The target is a SpoIIAA-like protein from Gammaproteobacteria: MLSIKKNGKNRLDIDFSGDLNGTEMEKALDDFVARSQDIEEGRMLYRIRDFHLPSFGAMMIKLSRIPELLRTMGHYDRVALLTDTDWLQTAAELEGKLFPGLDIKAFDLDEEDEAEAWLVQGVAQPA

The starting design is a 65-residue minibinder: DDEEKLLEEDEKIILKIFLIVAKQSPDFARGGLKFLSKYKGKRERKIALTLLAINVFFFILFFSV

The two are predicted to dock like this:
């Protein structure tokens, strides 16, 4: 199950649980890209339950979408990843260090209040 | 030019990401090493490894299948 919702002007919330087939995934990627177009200095809350790594071959099939997804991530300044999977938390925070202008911080699933507080830091009002 | 500025520190980060995922998936370890073996130059291998890290990033952040 995947839910992508705008939660305010420059906030996107993603909730992922279970599995997607290839068609559902392509539609979800398209939806993510479309909903990001009017976001600036965005904040993302991303919740993952029951994560499973796909096969290496399946991961390589999506390689062609990467340039589009990288441009789309340019709309965001911070991502809070909520998951109870420790290795995933470590990997995601390391990935964030590879992208200037993007901060990724991981939280346990029961740390939603902490994640929310971190996401709203630095949200500037126009002066 | 961002790739050149990031090479020393980012090489450590990229290798850590690869090792973390490889520990969780022998299939990823085998496939990743096979993919990297296609590139013979040091710079070409670093670029290929960066593409793998970015690919894992998008599967971690946006979709598991």
């Amino acid at each position: 199950m995947l839910s992508i919702k705008k939660n305010g002007k420059n906030r996107l919330d993603i909730d992922f649980s279970g599995d997607l087939n290839g068609t559902e995934m392509e539609k979800a990627l398209d939806d993510f890209v479309a909903r990001s177009q009017d976001i600036e200095e965005g904040r993302m809350l991303y919740r993952i339950r029951d994560f499973h790594l796909p096969s290496f071959g399946a991961m390589m099939i999506k390689l062609s979408r990467i340039p589009e997804l990288l441009r789309t991530m340019g709309h965001y300044d911070r991502v809070a990843l909520l998951t109870d999977t420790d290795w995933l938390q470590t990997a995601a925070e390391l990935e964030g260090k590879l992208f200037p202008g993007l901060d990724i911080k991981a939280f346990d699933l029961d740390e939603e209040d902490e994640a929310e507080a971190w996401l709203v830091q630095g949200v500037a009002q126009p002066a | 030019d961002d790739e050149e500025k990031l090479l020393e520190e980012d090489e450590k980060i990229i290798l850590k990401i690869f090792l973390i995922v490889a520990k969780q998936s022998p299939d990823f370890a085998r496939g990743g090493l096979k993919f990297l073996s296609k590139y013979k130059g040091k710079r070409e291998r670093k670029i290929a490894l960066t593409l793998l890290a970015i690919n894992v990033f998008f599967f971690i952040l946006f979709f598991s299948v």

The site is largely hydrophobic. Binder helix 1 lies against target W87, L94 and L98, and helix 2 meets target F56. Helix 3 runs past target M59 and Y46 into a tail that reaches target F16, M25 and L29. Every structure and effect on binding here is computed, with outcomes judged by an interface score and nothing measured. Each mutant is made from, and compared with, the best sequence so far, called the working design.

## Mutant 1

What happens with L61I in binder helix 3 and F63W in the tail?

Prediction: The rank is about the same, so neither is kept. Isoleucine preserves the backbone hydrogen bond to target Y46. Tryptophan stays on target M25 but trades L20, A28 and L29 for P54 and K62, suggesting that the tail has several comparable placements.

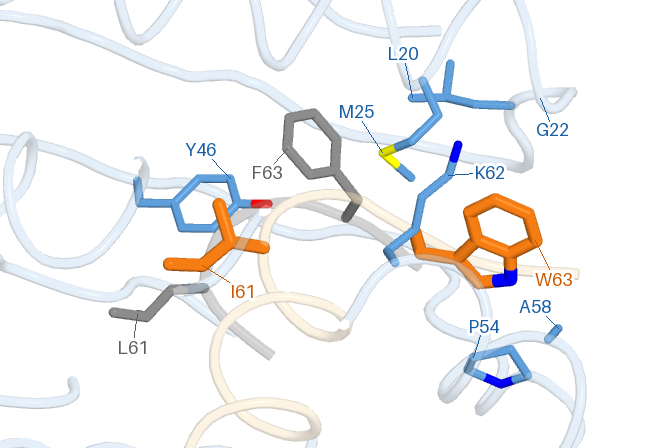
L61I and F63W near target Y46, M25 and P54, with old side chains gray, new ones orange and target residues blue. Dashes in these pictures mark polar contacts in a single prediction; the text goes by what most predictions agree on, which may be fewer bonds.

## Mutant 2

How do D27G in binder helix 2 and N55Y in helix 3 fare?

Prediction: This mutant ranks lower. The original residues hydrogen-bond to the target backbone, at F56 and M59 respectively. Losing those anchors may matter, but the mutant cannot be placed reliably, so its contacts are unknown.

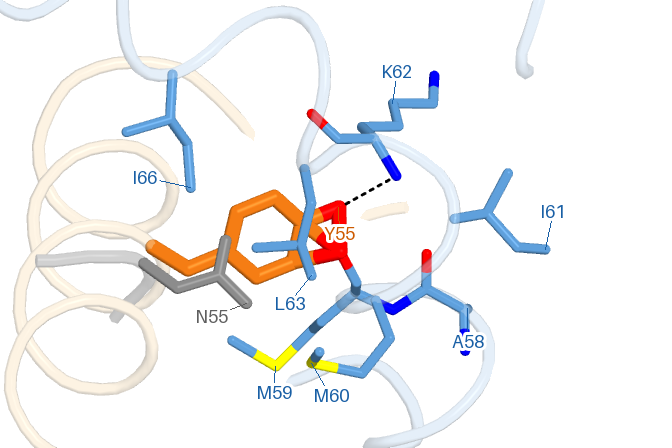
N55Y with target M59, L63 and I66.

## Mutant 3

What about F28W in binder helix 2 with F59L in helix 3?

Prediction: The two designs are roughly level, and the starting sequence stays. Tryptophan keeps target F56 and M59, adds L53 and S55, and hydrogen-bonds to the P54 backbone. Leucine exchanges target K62 for F51. Extra contacts evidently need not raise the rank.

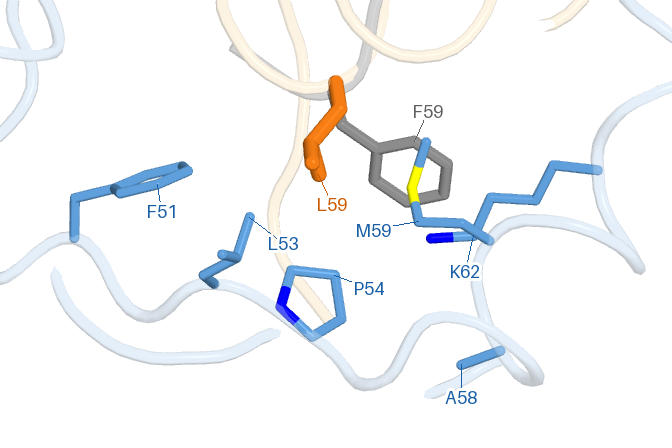
F59L with target F51, P54, M59 and K62.

## Mutant 4

What follows from F59N in binder helix 3 and F63P in the tail?

Prediction: Far superior by the score, this becomes the working design. Asparagine retains target P54 and M59, while proline leaves target L20, M25, A28 and L29 for F16, F51 and P54. Proline restricts the backbone and fits well against aromatic rings, so it may settle the tail, though the two substitutions cannot be credited separately.

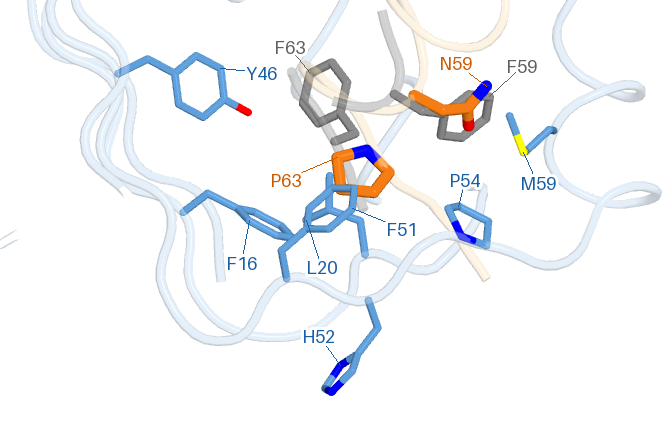
F59N and F63P with target F16, F51, P54 and M59.

## Mutant 5

Where do two tryptophans, F28W in binder helix 2 and I60W in helix 3, leave the design?

Prediction: It ranks lower. Binder position 28 keeps its partners, while position 60 extends from target L88 to F51, L81 and A92. Since F28W is tolerated in mutant 3, crowding at position 60 is the likelier cause.

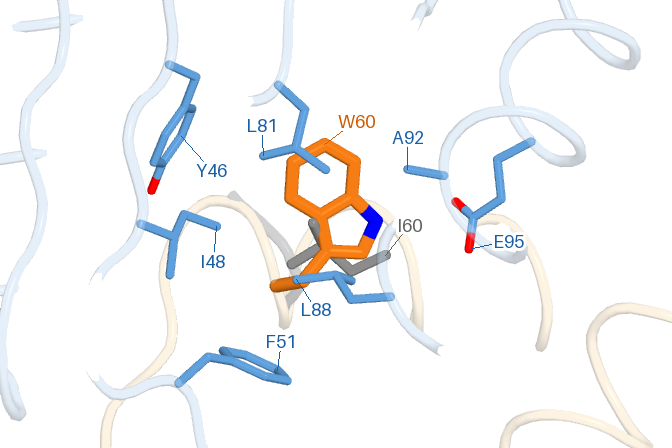
I60W with target F51, L81, L88 and A92.

## Mutant 6

How does binder helix 3 respond to L52D and L61F?

Prediction: The result is inferior by the score. Aspartate all but loses leucine's contact with target F56, a ring poorly suited to a charged partner. Phenylalanine keeps the backbone bond to target Y46 and adds V79, which may not repay that loss.

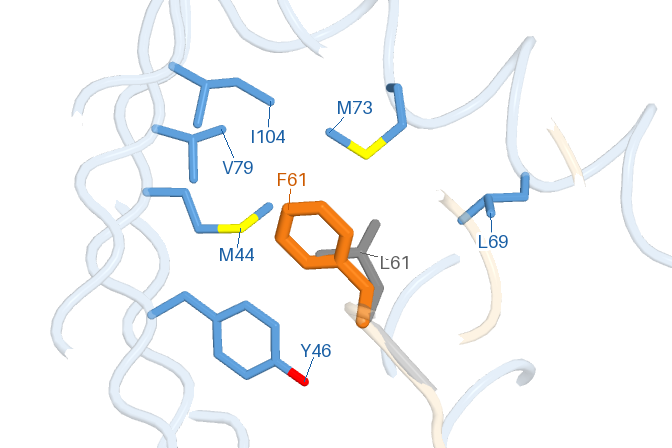
L61F with target Y46 and V79.

## Mutant 7

What do Q24Y in binder helix 1 and P63D in the tail do?

Prediction: The mutant ranks far lower. Tyrosine touches target W87, as glutamine does. Aspartate keeps target F16 and F51 but loses P54. Putting a charge among these rings, without proline's rigidity, is plausibly costly.

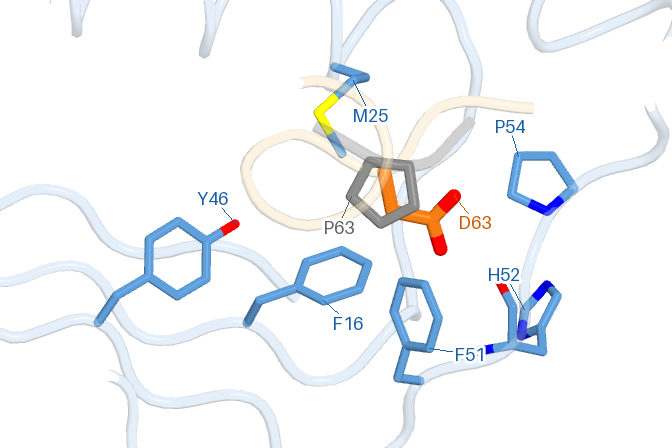
P63D with target F16, F51 and P54.

## Mutant 8

And if the binder takes Q24A in helix 1 and F62L in the tail?

Prediction: By the score, the pair is inferior. Alanine still meets target W87. Leucine keeps target L29, F32 and L69 and gains a backbone bond to Y46, but gives up L2, M25 and A28, perhaps leaving this hydrophobic pocket underfilled.

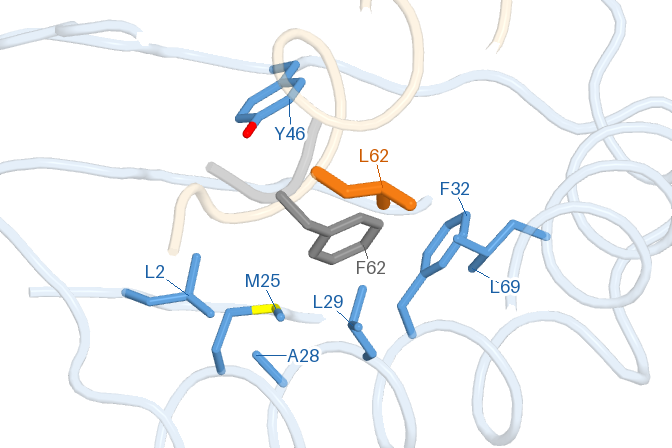
F62L with target M25, A28, L29 and F32.

## Mutant 9

Where does G31Q in binder helix 2 rank when paired with V56N in helix 3?

Prediction: Far lower. Both original residues only graze the target. Glutamine now rests on target F56, and asparagine meets target M59 and hydrogen-bonds to E95. These gains do not explain the drop, although stripping water from polar groups can cost more than new contacts return.

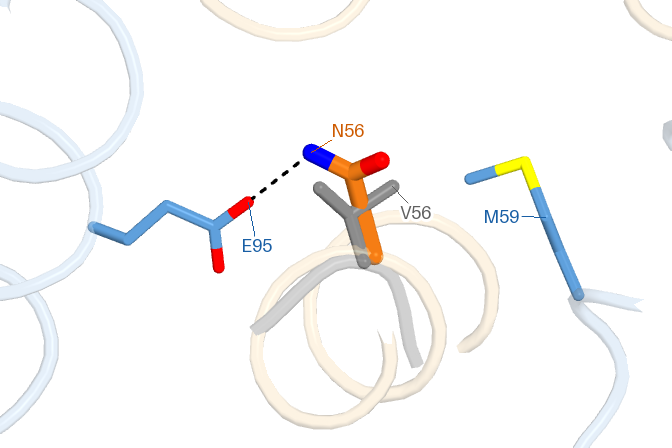
V56N with target M59 and E95.

## Mutant 10

What comes of F28Y and G31S, both in binder helix 2?

Prediction: The rank hardly moves, and neither is adopted. Tyrosine preserves the aromatic contact with target F56 and M59, and serine makes more contact with F56 than glycine does. Both modest additions appear to be accommodated.

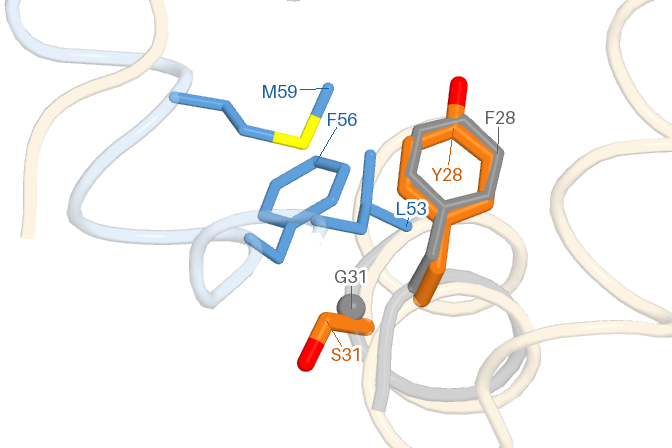
F28Y and G31S with target F56 and M59.

## Mutant 11

How about Q24F in binder helix 1 and F28L in helix 2?

Prediction: This mutant is far inferior by the score. In the working design, glutamine meets target W87 and phenylalanine covers target F56 and M59. No dependable arrangement emerges for the mutant, so a need for the ring at binder position 28 is only a possibility.

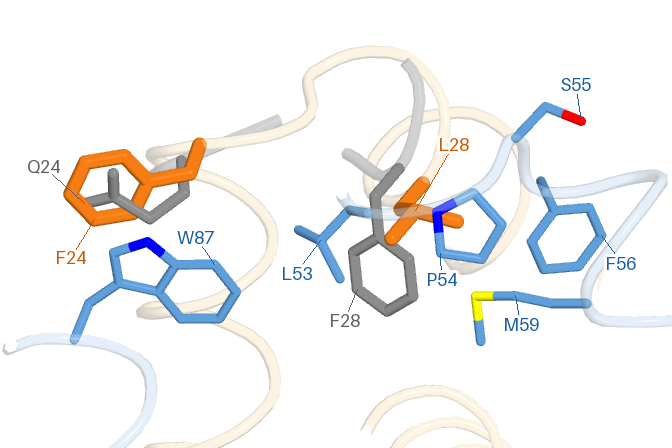
Q24F and F28L with target W87, F56 and M59.

## Mutant 12

What is the effect of F58Y and N59I, neighbours in binder helix 3?

Prediction: Together they rank lower. Tyrosine keeps target L29, K62 and L69 but loses M25, R65 and I66. Isoleucine adds target K62 to P54 and M59. Either the ring's reduced packing or the loss of the polar amide could be responsible.

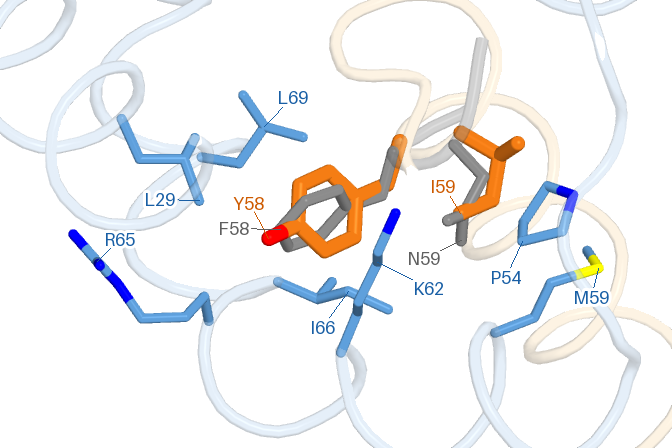
F58Y and N59I with target L29, M59, K62 and L69.

## Mutant 13

How do two tyrosines compare, D27Y in binder helix 2 and V65Y at the tail's tip?

Prediction: They are inferior by the score. The tip keeps its backbone bond to target L20, trades N21 for D19, H52 and P54, and bonds to the H52 backbone. Binder position 27, however, loses its hydrogen bond to the target F56 backbone, which may outweigh those gains.

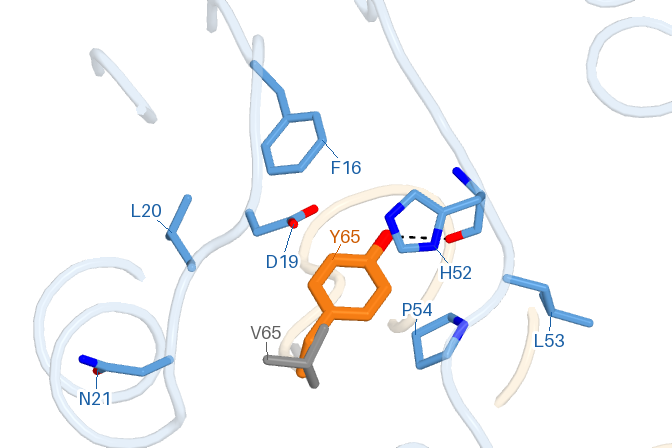
V65Y with target D19, L20, H52 and P54.

## Mutant 14

What if L52S in binder helix 3 accompanies F62V in the tail?

Prediction: The design ranks far lower. Serine scarcely reaches leucine's partner, target F56. Valine holds target M25 and L29 but loses L2, A28, F32 and L69. Shedding hydrophobic contact in two places probably accounts for the fall.

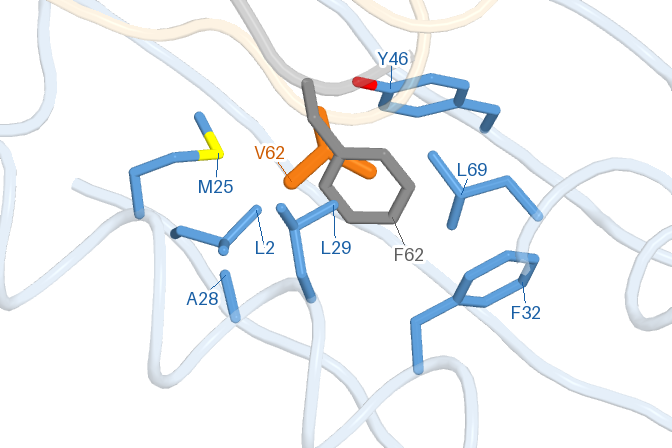
F62V with target M25, L29, F32 and L69.

## Mutant 15

How do I14A in binder helix 1 and V65N at the tail's tip turn out?

Prediction: The mutant ranks higher and becomes the working design. Alanine gives up contact with target L98. Asparagine keeps the backbone bond to target L20, moves from N21 to P54, and hydrogen-bonds to the S55 backbone. An amide suits such available loop backbone, although I14A may also contribute.

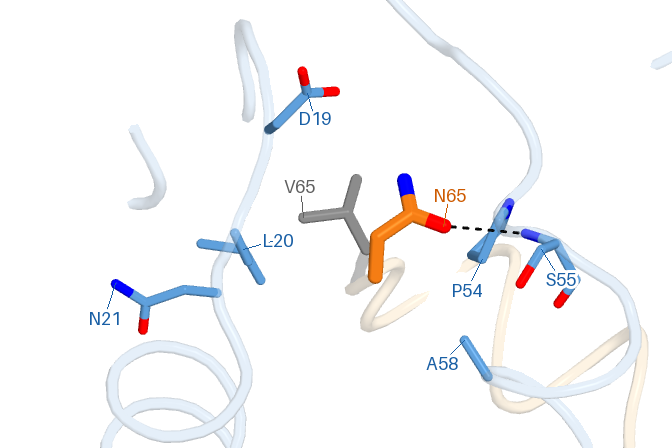
V65N with target L20, P54 and S55.

## Mutant 16

What results from S25Q, in the loop after binder helix 1, and N59M in helix 3?

Prediction: The pair is far inferior by the score. Glutamine gains packing and a backbone hydrogen bond at target L53. Methionine touches target L53, P54 and M59 but lacks asparagine's hydrogen bond to K62, and binder N55 loses its bond to the target M59 backbone. These polar links may matter more than the added packing.

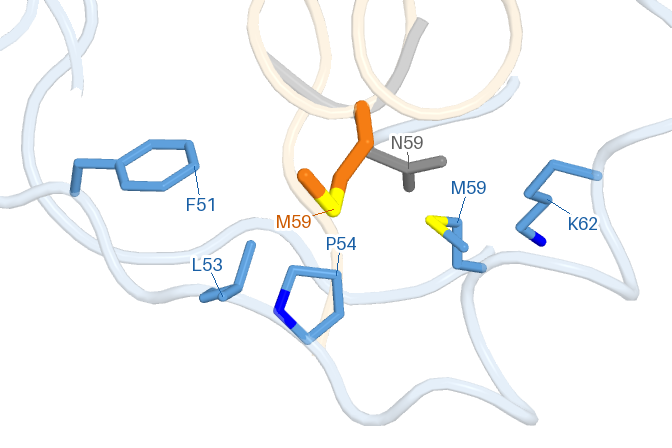
N59M with target L53, P54, M59 and K62.

## Mutant 17

Where do D10L and I13W, both in binder helix 1, place the design?

Prediction: It ranks higher, and both join the working design. Leucine settles against target L98, which aspartate only brushes, and binder I17 and I54 also gain that contact. Tryptophan keeps target L94 and K97 while leaving L98. Better hydrophobic cover of this target helix is a reasonable explanation for the pair.

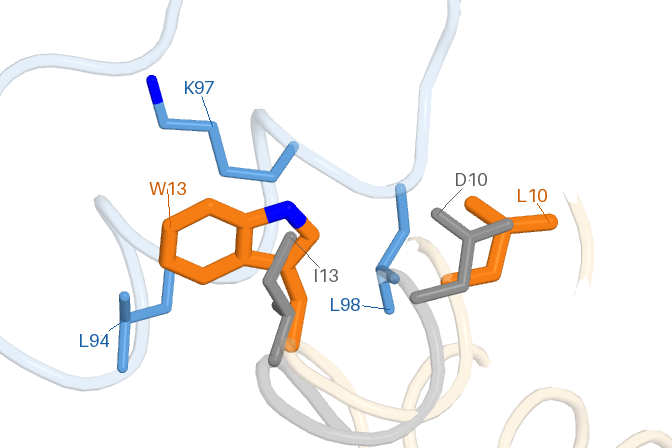
D10L and I13W with target L94, K97 and L98.

## Mutant 18

What do G31V in binder helix 2 and F57Y in helix 3 bring?

Prediction: This mutant ranks far lower. Valine adds packing against target F56, and tyrosine keeps phenylalanine's contacts with target M73, E95, F99 and I104. The contacts leave the result unexplained, though crowding by valine or a buried hydroxyl could contribute.

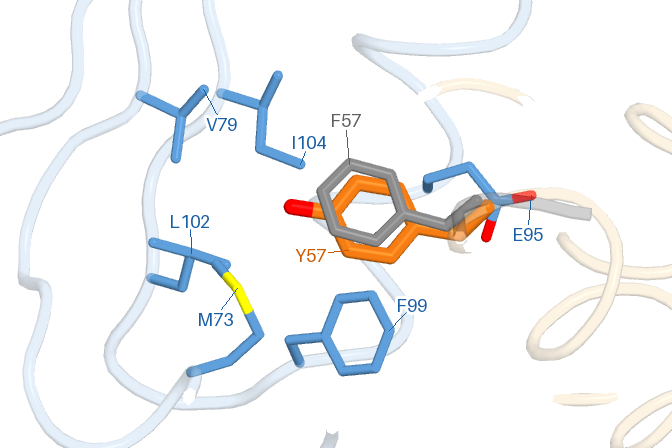
F57Y with target M73, E95, F99 and I104.

## Mutant 19

How does the binder's tail respond to F62I and S64L?

Prediction: The score is essentially unchanged, so the working design stands. Isoleucine loses target L2 and F32 but keeps M25, A28 and L29. Leucine trades target L20 for N21, A58 and I61, and binder L61 picks up target F32, possibly compensating for the missing ring.

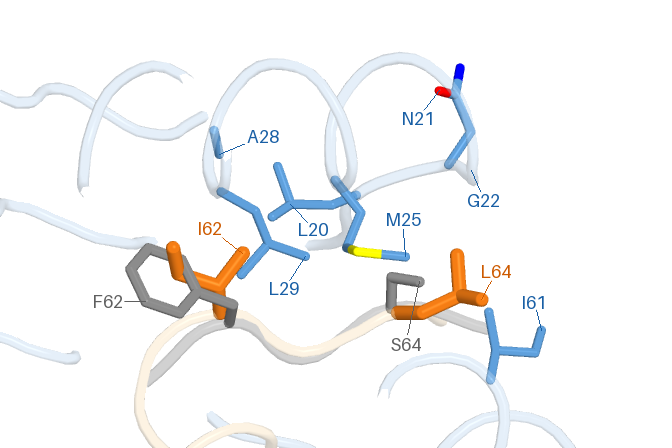
F62I and S64L with target N21, M25, A28 and L29.

## What the target wants

The best design overall is mutant 17, which carries D10L, I13W, I14A, F59N, F63P and V65N and ranks far higher than the start: DDEEKLLEELEKWALKIFLIVAKQSPDFARGGLKFLSKYKGKRERKIALTLLAINVFFNILFPSN

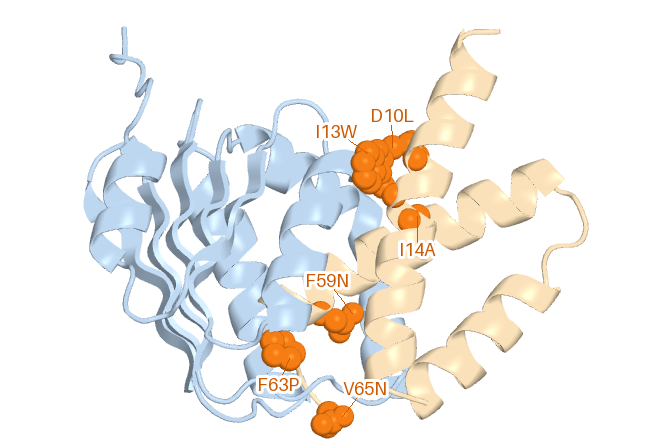
The final complex, with the target pale blue, the binder pale orange and side chains that differ from the start as orange spheres.

The predictions favor broad hydrophobic cover with a few well-placed polar anchors. Because the substitutions come in pairs, each positional preference is an inference. On binder helix 1, they favor L10 and W13 against the target helix bearing L94 and L98. Around target F56, they favor an aromatic ring at binder position 28, leucine at 52, and a small glycine or serine at 31.

In helix 3 and the tail, the favored binder keeps phenylalanines at 57 and 58, isoleucine at 60, and proline at 63 against target F16 and F51. Binder F62 fills the pocket around target L29, with isoleucine comparable when accompanied by S64L. Binder D27, N55, N59 and N65 supply short polar side chains for hydrogen bonds to the target backbone at S55, F56 and M59.

The changes to avoid, by these predictions, are charge at binder positions 52 and 63, extra bulk at 31 and 60, a residue as small as valine at 62, and hydrophobic replacements for the polar anchors. Every mutant that replaces binder Q24 also ranks lower, and added contacts alone are a poor guide to predicted binding.